# Fitting an antibody Fv to a Halomonas DUF2170 family protein

The surface this antibody covers on a Halomonas DUF2170 family protein combines strands, connecting loops and one face of a helix, mixing hydrophobic and charged side chains.

Target sequence: MTSITSIKNDIAEHVMWNLDLQHDCIRITNDDEIDVYLAHHGHQIIIESLLFESDAVIDSASLNDHILRTHQLLPLSSVGIKNIGGVDYYIAFGALSSTSSSQDIIHEIDVLMSNIPKFVSAYSDHIRVGEPA

Starting Fv: VH: EVQLQESGPSLVKPSQTLSLTCSVTGDVDSYLGGSWIRKFPGNKLEYMGYIKLLFSAYYHPSLKSRISITRDTSKNQYYLQLNSVTTEDTATYYCARRLGAYWGQGTSVTVSS VL: DIVLTQSPATLSVTPGDSVSLSCRASQSVDNNLHWYQQKSHESPRLLIKYASQLVSGIPSRFSGSGSGTDFTLSINSVETEDFGMYFCQQRKELPYTFGGGTKLEIK

A model of the two together, with the target as the first chain:
Amino acid sequence: MTSITSIKNDIAEHVMWNLDLQHDCIRITNDDEIDVYLAHHGHQIIIESLLFESDAVIDSASLNDHILRTHQLLPLSSVGIKNIGGVDYYIAFGALSSTSSSQDIIHEIDVLMSNIPKFVSAYSDHIRVGEPA
Amino acid sequence: EVQLQESGPSLVKPSQTLSLTCSVTGDVDSYLGGSWIRKFPGNKLEYMGYIKLLFSAYYHPSLKSRISITRDTSKNQYYLQLNSVTTEDTATYYCARRLGAYWGQGTSVTVSS
Amino acid sequence: DIVLTQSPATLSVTPGDSVSLSCRASQSVDNNLHWYQQKSHESPRLLIKYASQLVSGIPSRFSGSGSGTDFTLSINSVETEDFGMYFCQQRKELPYTFGGGTKLEIK
């Protein structure tokens, strides 16, 4: 079984990202300030990034139906809802076997980071936006 | 190439609201956020806050009660609003993106009666 | 808040000298420490990101080192265009903070 610390050390030599080891995950940040969180749970490595809070959604039933029909159109990443600290967020995520190589983990993170703006753009019509007049 | 340009008043009276605009060209990705930094007389820099597309803005705790950072993605602009200004808000204001790789030219704002 | 202390406050040198500027953090910022140059009447310019990564387009005479709490910006053979203010910034923890700066001036 791979430890979260050993994963951090293995990928740190090969990336330009900032890696911040937290209690039970790695916070990974690129130059565009996109955060990805990596966690290791049993046989699986999960990477995830926040898209938006559920409270910002105009009509969740409509958005959820749209997400279920469309999220698979972007490679390697999926969309779900997760409760974090009492707040529900829509998230983009990927899952790998805990036996995945550093190269596979880096590739999954890189793809997830590139997908975040695309997911946000694809679902933005469903989100209340506090734009100035 | 990404370019940033601040615009707004150079003189604001105490107790009024300072409103600044950052116009961005050469960057079409609507997810990318923006930040505001100011430089006081005496060369002290303060990171005021940032905004990302669909996330709440972050604000420096000392400014939280009177600052607002917003954006208009259709105009590729984002904005700083600072209420109830005092002479201590006199500074050069910068907008910045991508970990500070891109900075505007800066706009000097004086708060004076 | 993480306090960044830069030393010396002023450094007077002759062109051609090699110099080191210090930035000390009040707690660990890992490698999340960045260096900026600001010349008179100009915007800040990012020189070094993540303690040691030279930004594209920045001359190779600039280098950064350190991790945790102690960081150094080095300029090998200072040129006349290098005079100005130098700031460090941490982005490990909100609120992000800057050091007070080091003024590099001609002797």
């Amino acid at each position: 079984m791979t430890s979260i610390t050993s994963i951090k050390n293995d990928i740190a030599e090969h990336v330009m990202w900032n890696l911040d080891l937290q209690h039970d995950c790695i916070r990974i940040t690129n130059d565009d300030e996109i955060d990805v969180y990596l966690a290791h749970h049993g046989h699986q490595i999960i990477i995830e990034s926040l898209l938006f809070e559920s409270d910002a959604v105009i009509d969740s039933a409509s958005l959820n139906d749209h997400i279920l029909r469309t999220h698979q159109l972007l490679p390697l990443s999926s969309v779900g809802i997760k409760n974090i600290g009492g707040v529900d967020y829509y998230i983009a995520f990927g899952a790998l076997s805990s036996t995945s190589s550093s190269q596979d983990i880096i590739h999954e993170i890189d793809v997830l980071m590139s997908n975040i703006p695309k997911f946000v753009s694809a679902y933005s019509d469903h989100i209340r936006v506090g734009e100035p007049a | 190439e990404v370019q940033l340009q601040e615009s707004g008043p150079s003189l604001v009276k105490p107790s009024q609201t300072l409103s600044l605009t950052c116009s961005v060209t050469g960057d079409v990705d609507s997810y990318l956020g923006g930040s505001w930094i100011r430089k006081f007389p005496g060369n002290k820099l303060e990171y005021m806050g940032y905004i990302k597309l669909l996330f709440s803005a972050y604000y420096h705790p000392s400014l939280k009660s009177r600052i607002s950072i917003t954006r208009d993605t259709s105009k590729n602009q984002y904005y700083l609003q600072l209420n109830s200004v005092t002479t201590e808000d006199t500074a050069t204001y910068y907008c910045a993106r991508r970990l500070g790789a891109y900075w505007g030219q800066g706009t000097s704002v004086t708060v004076s009666s | 808040d993480i306090v960044l202390t830069q030393s010396p406050a002023t450094l007077s040198v002759t062109p051609g000298d090699s110099v080191s500027l210090s930035c000390r953090a009040s707690q660990s910022v890992d490698n999340n420490l960045h260096w900026y140059q600001q010349k008179s009447h100009e915007s800040p310019r990012l020189l070094i990101k993540y303690a040691s990564q030279l930004v594209s387009g920045i001359p190779s005479r600039f280098s950064g080192s350190g991790s945790g709490t102690d960081f150094t910006l080095s300029i090998n053979s200072v040129e006349t265009e290098d005079f100005g203010m130098y700031f460090c910034q941490q982005r490990k923890e909100l609120p992000y903070t800057f050091g007070g700066g080091t003024k590099l001036e001609i002797k």

Numbering runs sequentially along each chain. All structures and verdicts here are computed predictions, and none has been tested by experiment.

Initially, the heavy chain meets the target's hydrophobic Leu50, Leu51 and Val120 and acidic Asp32 and Glu33, while the light chain reaches toward target Met16, Asn18 and Asp20. Each variant is compared with the template, the best design so far.

## Heavy-chain tryptophan in place of Tyr31, asparagine in place of Phe55 and tyrosine in place of Leu99

The modelled interaction gets weaker. In the template, Tyr31 (CDR-H1) rests on target Ile34, Pro117 and Val120, Phe55 (CDR-H2) covers target Leu50 and Leu51, and Leu99 (CDR-H3) grazes the acidic loop. Polar asparagine probably suits those leucines poorly, but the variant has no reliable pose to show which mutation matters.

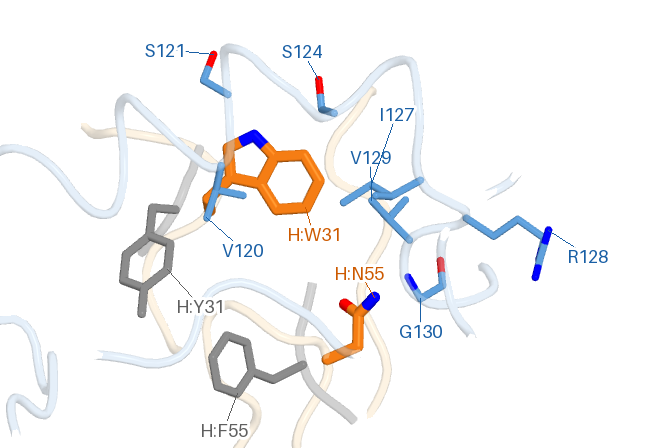
Heavy-chain tryptophan in place of Tyr31 and asparagine in place of Phe55 near target Val120, Ser124 and Ile127, with old side chains gray, new ones orange and target residues blue. Dashes in these pictures mark polar contacts in a single prediction; some don't hold up in repeat predictions, and the text doesn't count them.

## Heavy-chain leucine in place of Phe55, lysine in place of Arg98 and serine in place of Leu99; light-chain arginine in place of Gln53

This combination is computed to be favorable and becomes the template. Heavy-chain Leu55 keeps target Leu50, trading Leu51 for Tyr89, and Lys98 preserves the salt bridge to target Asp32. Heavy-chain Ser99 gains a backbone hydrogen bond to target Glu33, and unmutated Ser56 bonds to target Glu53. Light-chain Arg53 (CDR-L2) still lies against target Met16. The added hydrogen bonds may explain the gain.

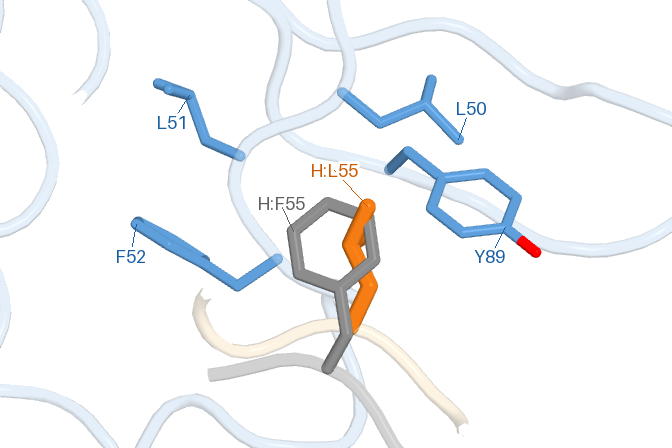
Heavy-chain leucine in place of Phe55, beside target Leu50, Leu51, Phe52 and Tyr89.

## Light-chain tyrosine in place of Lys92

This mutation is expected to reduce affinity. Lys92 (CDR-L3) forms a salt bridge with target Asp20, whereas tyrosine only brushes Asp20 and Arg27. Heavy-chain Tyr31 also loses target Val120. The likely cost is a charge pair removed without replacement.

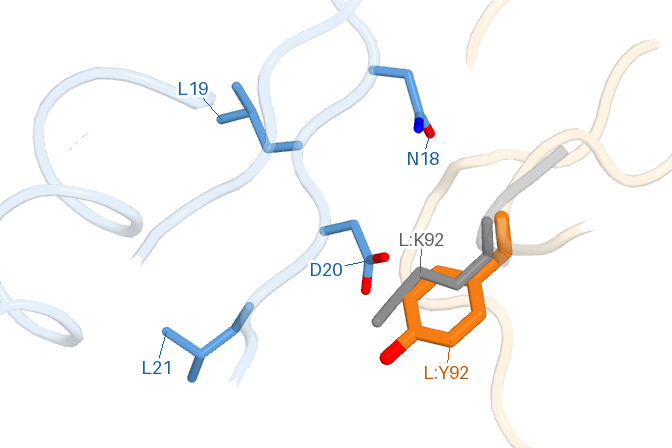
Light-chain tyrosine in place of Lys92, near target Asn18 and Asp20.

## Heavy-chain methionine in place of Gly34 and isoleucine in place of Leu55; light-chain valine in place of Asn32 and threonine in place of Tyr50

Predicted affinity hardly changes, so the template stays. The pose shifts, with heavy-chain Ile55 meeting target Val129 instead of Leu50 and Tyr89, and Met34 making no lasting contact. Light-chain Val32 (CDR-L1) takes over the packing against target Asn18 that Tyr50 (CDR-L2) provided. These exchanges seem to cancel.

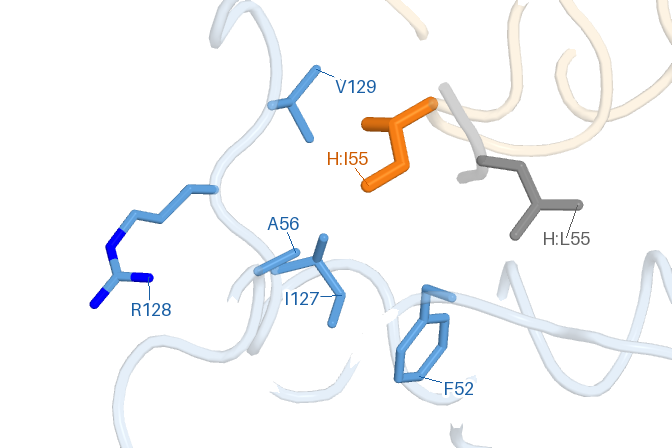
Heavy-chain isoleucine in place of Leu55, near target Phe52 and Val129, with the old binder overlaid on the new pose.

## Heavy-chain serine in place of Leu54; light-chain arginine in place of Tyr50

The pair is computed to be unfavorable. Heavy-chain Leu54 (CDR-H2) nestles among target Phe52, Val120 and Ile127; serine keeps only Val120 and bonds to the target's Leu51 backbone. In a shifted pose, light-chain Arg50 bonds to the backbone of target Ala12, Val15 and Trp17. The extra hydrogen bonds apparently cannot repay the lost hydrophobic packing.

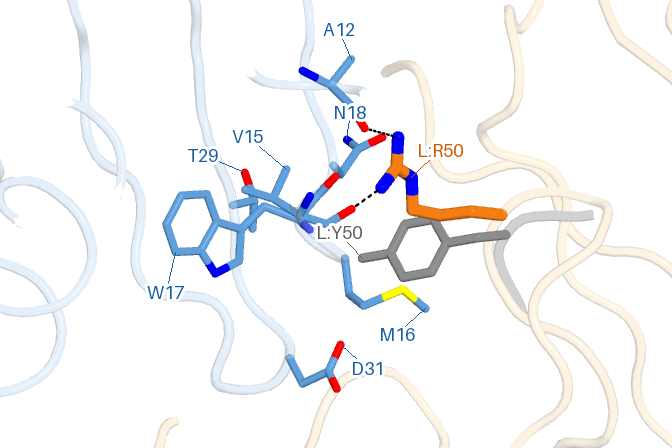
Light-chain arginine in place of Tyr50, near target Ala12, Val15, Met16 and Trp17.

## Heavy-chain arginine in place of Asp29 and tyrosine in place of Leu54

The modelled interaction stays about level, and neither mutation is kept. Asp29 (CDR-H1) only skims target Pro117, and arginine finds no stable partner. Tyr54 loses target Phe52 but retains Val120 and Ile127, suggesting that a ring can do much of leucine's job.

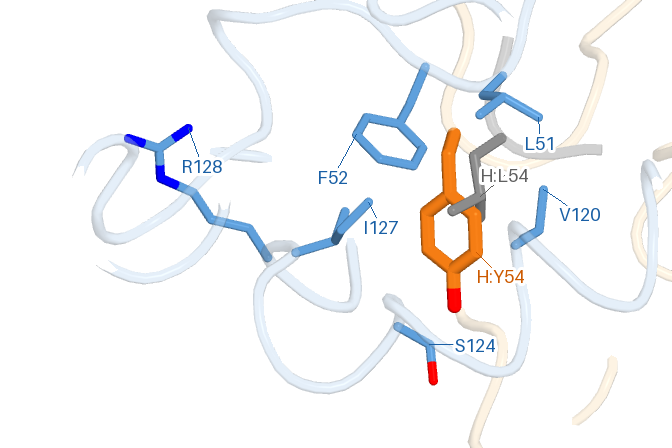
Heavy-chain tyrosine in place of Leu54, among target Phe52, Val120 and Ile127.

## Heavy-chain isoleucine in place of Leu32 and glutamine in place of Leu54; light-chain phenylalanine in place of Tyr50 and glutamate in place of Tyr96

Together these are expected to reduce affinity. As the pose moves, heavy-chain Gln54 leaves the hydrophobic cluster and hydrogen-bonds to target Asp35, Ser49 and Leu50. Light-chain Glu96 (CDR-L3) sits near target Glu33, where like charges probably repel. Light-chain Phe50 adds packing on target Met16 and Trp17, while heavy-chain position 32 remains unengaged.

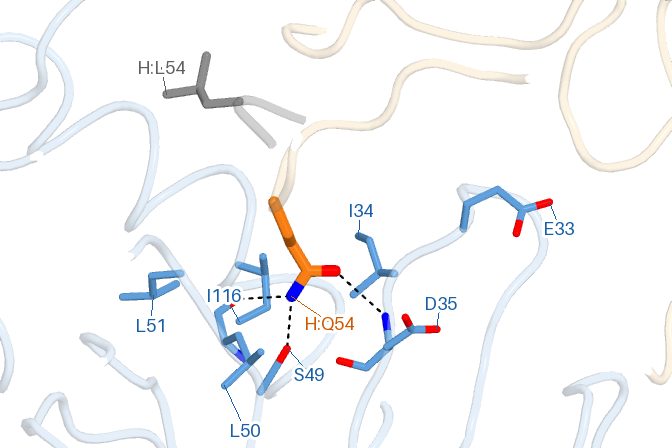
Heavy-chain glutamine in place of Leu54, near target Asp35, Ser49 and Leu50, with the old binder overlaid on the new pose.

## Heavy-chain threonine in place of Leu53 and aspartate in place of Lys98; light-chain serine in place of Arg53

The modelled interaction gets much weaker, and no dependable pose emerges. Heavy-chain Leu53 lightly touches target Ile116 in the template, and light-chain Arg53 leans on target Met16. The chief suspect is heavy-chain Asp98, which puts a negative charge where lysine paired with target Asp32, although it is never tested alone.

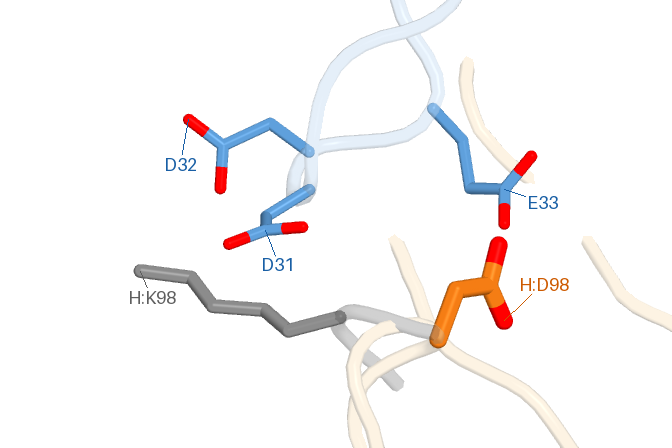
Heavy-chain aspartate in place of Lys98, by target Asp31, Asp32 and Glu33.

## Heavy-chain proline in place of Ala57

Proline is expected to enhance affinity and joins the template. Neither residue makes steady contact from this CDR-H2 position. Yet heavy-chain Tyr31 gains packing and a hydrogen bond with target Ser124, and Leu55 reaches target Leu51. Proline restricts the backbone, so it may hold the loop in a better-fitting shape.

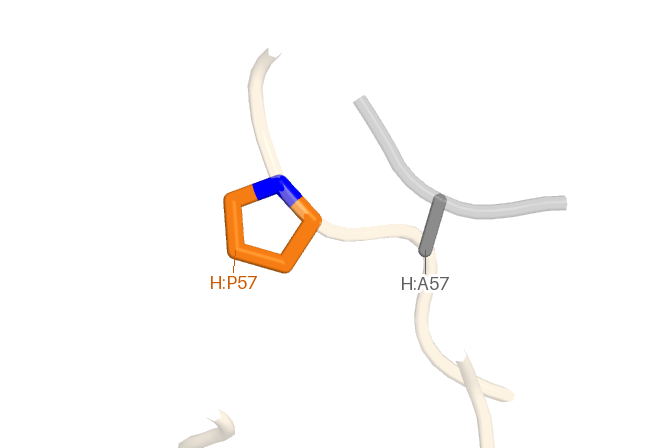
Heavy-chain proline in place of Ala57, with no target residue close enough to draw.

## Heavy-chain alanine in place of Gly33; light-chain serine in place of both Asp30 and Arg91

The modelled interaction gets stronger, and all three carry forward. Heavy-chain Ala33 (CDR-H1) packs against target Glu33, which glycine did not reach. Light-chain Ser30 (CDR-L1) removes a negative charge beside target Asp20, and Arg53 gains a bond to the target's Trp17 backbone. Light-chain Ser91 (CDR-L3) gives up a salt bridge to target Glu33, a loss plausibly outweighed by closer packing and relieved repulsion.

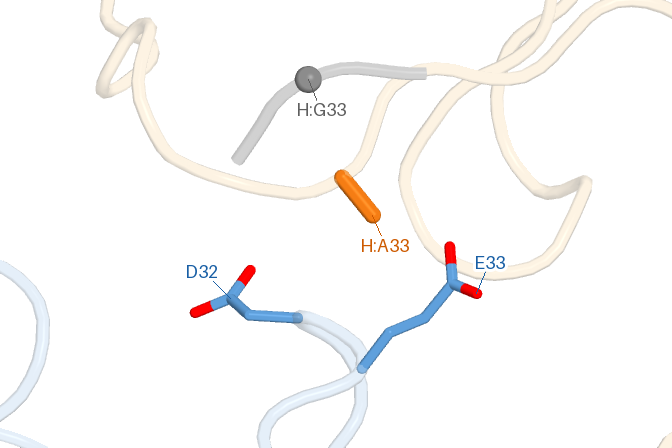
Heavy-chain alanine in place of Gly33, beside target Asp32 and Glu33.

## Heavy-chain glutamine in place of Asp29, methionine in place of Leu55 and leucine in place of Ser99; light-chain glutamine in place of Arg53

This variant is computed to be roughly neutral and is set aside. Heavy-chain Met55 keeps leucine's partners and adds target Glu53, while Gln29 stays peripheral. Heavy-chain Leu99 retains the backbone bond to target Glu33, so that bond does not require serine. Light-chain Gln53 loses arginine's bonds to the target's Met16 and Trp17 backbone, perhaps offsetting any gain.

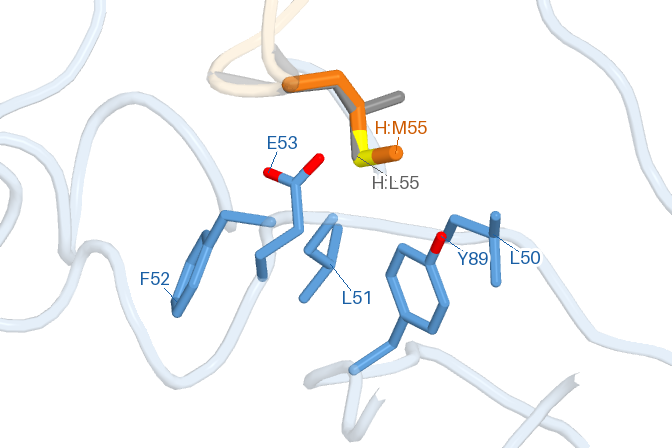
Heavy-chain methionine in place of Leu55, against target Leu50, Leu51, Phe52, Glu53 and Tyr89.

## Heavy-chain isoleucine in place of Leu53 and lysine in place of both Leu54 and Ser99; light-chain lysine in place of Ser30

A large drop in affinity is predicted, with no trustworthy pose. The template's heavy-chain Leu53 and Leu54 together cover target Ile116, Val120, Phe52 and Ile127, where burying a lysine would probably be costly. The other lysines replace serines near target Glu33 and Asp20, but nearby acids do not rescue the combination.

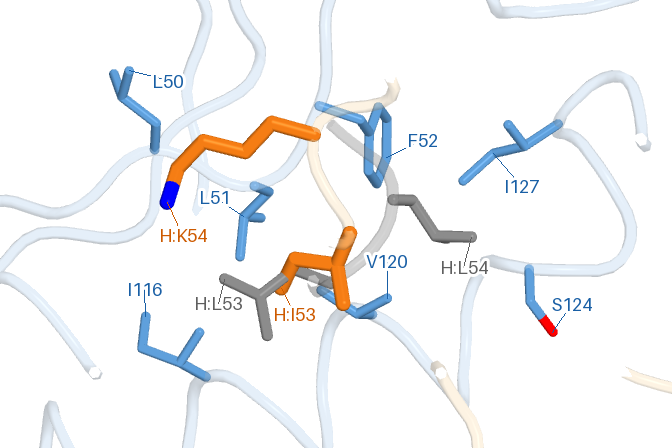
Heavy-chain isoleucine in place of Leu53 and lysine in place of Leu54, near target Phe52, Ile116, Val120 and Ile127.

## Heavy-chain arginine in place of Tyr31; light-chain histidine in place of Tyr50 and arginine in place of Lys92

These mutations are computed to be unfavorable. Heavy-chain Arg31 bonds to target Pro117 and Ser121 but loses tyrosine's contacts with Val120 and Ser124, so it may fit the helix less well. Light-chain His50 gains a hydrogen bond to target Asn18 as light-chain Asn31 loses one. Light-chain Arg92 preserves the salt bridge to target Asp20.

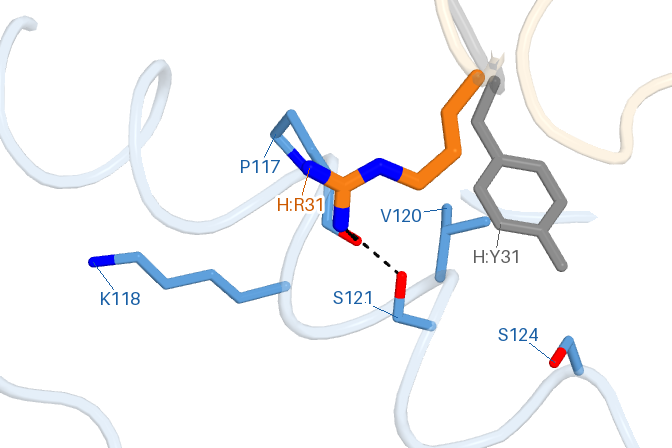
Heavy-chain arginine in place of Tyr31, along target Pro117, Val120, Ser121 and Ser124.

## Heavy-chain glycine in place of Leu32; light-chain arginine in place of Lys92

Little change in affinity is expected, and the template stands. Heavy-chain Gly32 loses packing on target Asp32 and Ile34. Light-chain Arg92 again pairs with target Asp20, which light-chain Asn32 now also bonds to. This hints that the previous variant suffered from its other two mutations.

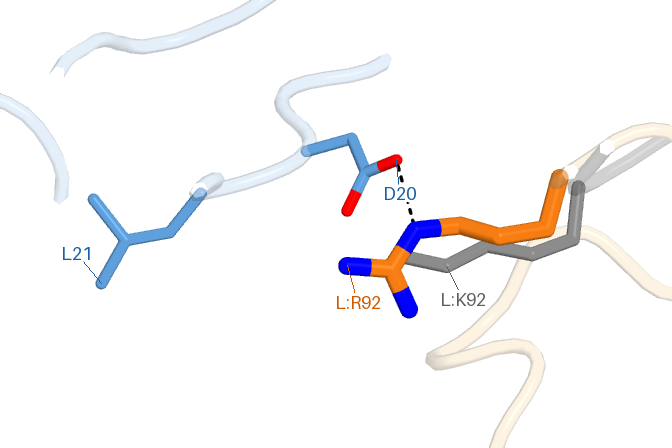
Light-chain arginine in place of Lys92, beside target Asp20 and Leu21.

## Heavy-chain asparagine in place of Tyr31 and proline in place of Leu53

Here the modelled interaction weakens. Asn31 keeps target Val120 but loses Ser121 and Ser124, while Pro53 gives up target Ile116 and only grazes Val120. Heavy-chain Leu32 and Ala33 lose their packing too. The smaller side chains probably leave the helix poorly covered.

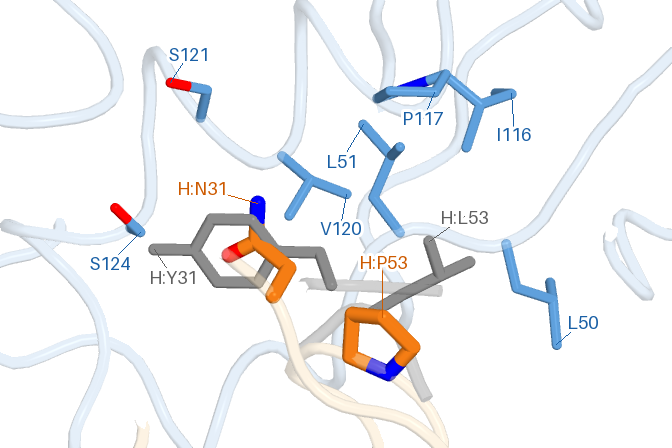
Heavy-chain asparagine in place of Tyr31 and proline in place of Leu53, near target Ile116, Val120 and Ser124.

## Light-chain arginine in place of Asn32 and asparagine in place of Lys92

This pair is expected to enhance affinity and is kept. Arg32 trades a hydrogen bond to target Asn18 for a salt bridge with Asp20 and a bond to Thr29, despite lying near positive Arg27. Asn92 hydrogen-bonds to that target arginine, while light-chain Ser30 and Asn31 gain bonds to target Asp20 and the Leu19 backbone. Unlike the Tyr92 variant, this one gives Asp20 a replacement partner, which may explain the difference.

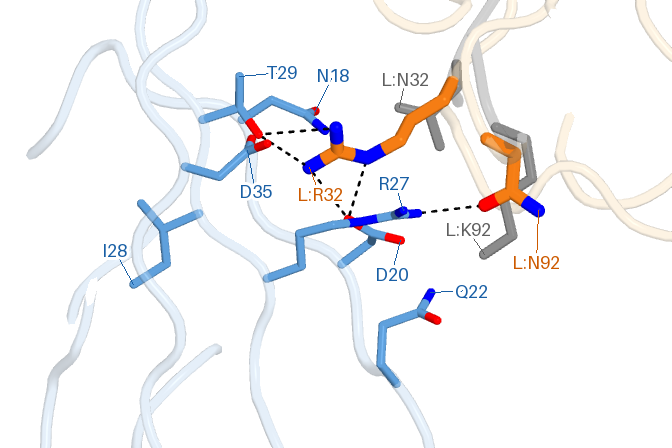
Light-chain arginine in place of Asn32 and asparagine in place of Lys92, near target Asp20, Arg27 and Thr29.

## The resulting design

That last variant is the best overall, with a confidently modelled interface and far stronger predicted binding than the start. It carries heavy-chain Ala33, Leu55, Pro57, Lys98 and Ser99, and light-chain Ser30, Arg32, Arg53, Ser91 and Asn92.

Final Fv: VH: EVQLQESGPSLVKPSQTLSLTCSVTGDVDSYLAGSWIRKFPGNKLEYMGYIKLLLSPYYHPSLKSRISITRDTSKNQYYLQLNSVTTEDTATYYCARKSGAYWGQGTSVTVSS VL: DIVLTQSPATLSVTPGDSVSLSCRASQSVSNRLHWYQQKSHESPRLLIKYASRLVSGIPSRFSGSGSGTDFTLSINSVETEDFGMYFCQQSNELPYTFGGGTKLEIK

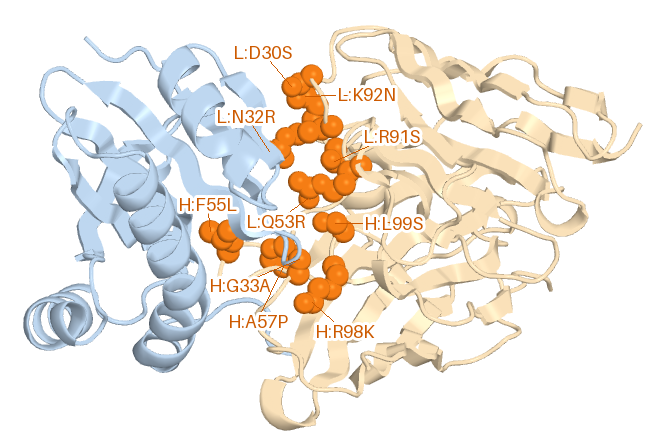
The final complex, with the target pale blue, the binder pale orange and side chains that differ from the start as orange spheres.

## What this target wants from a binder

The predictions favor hydrophobic side chains at heavy-chain positions 53 to 55, covering target Leu50, Phe52, Ile116, Val120 and Ile127. Leucine serves at all three, with tyrosine apparently tolerated at 54 and methionine or isoleucine at 55. Heavy-chain Tyr31 suits the helix, Ala33 fits against target Glu33, and Pro57 helps indirectly.

Around the target's acids, they favor well-placed positive charges: heavy-chain Lys52 for Asp35 and Lys98 for Asp32, and light-chain Lys49 for Asp31 and Arg32 for Asp20. Light-chain Ser30, Asn31, Arg53 and Asn92 add hydrogen bonds.

They disfavor polar or charged residues at heavy-chain 54, replacing heavy-chain Tyr31 or Leu53, acids facing target acids, and leaving target Asp20 without a positive partner. Most of these lessons come from combined mutations, so each remains an inference.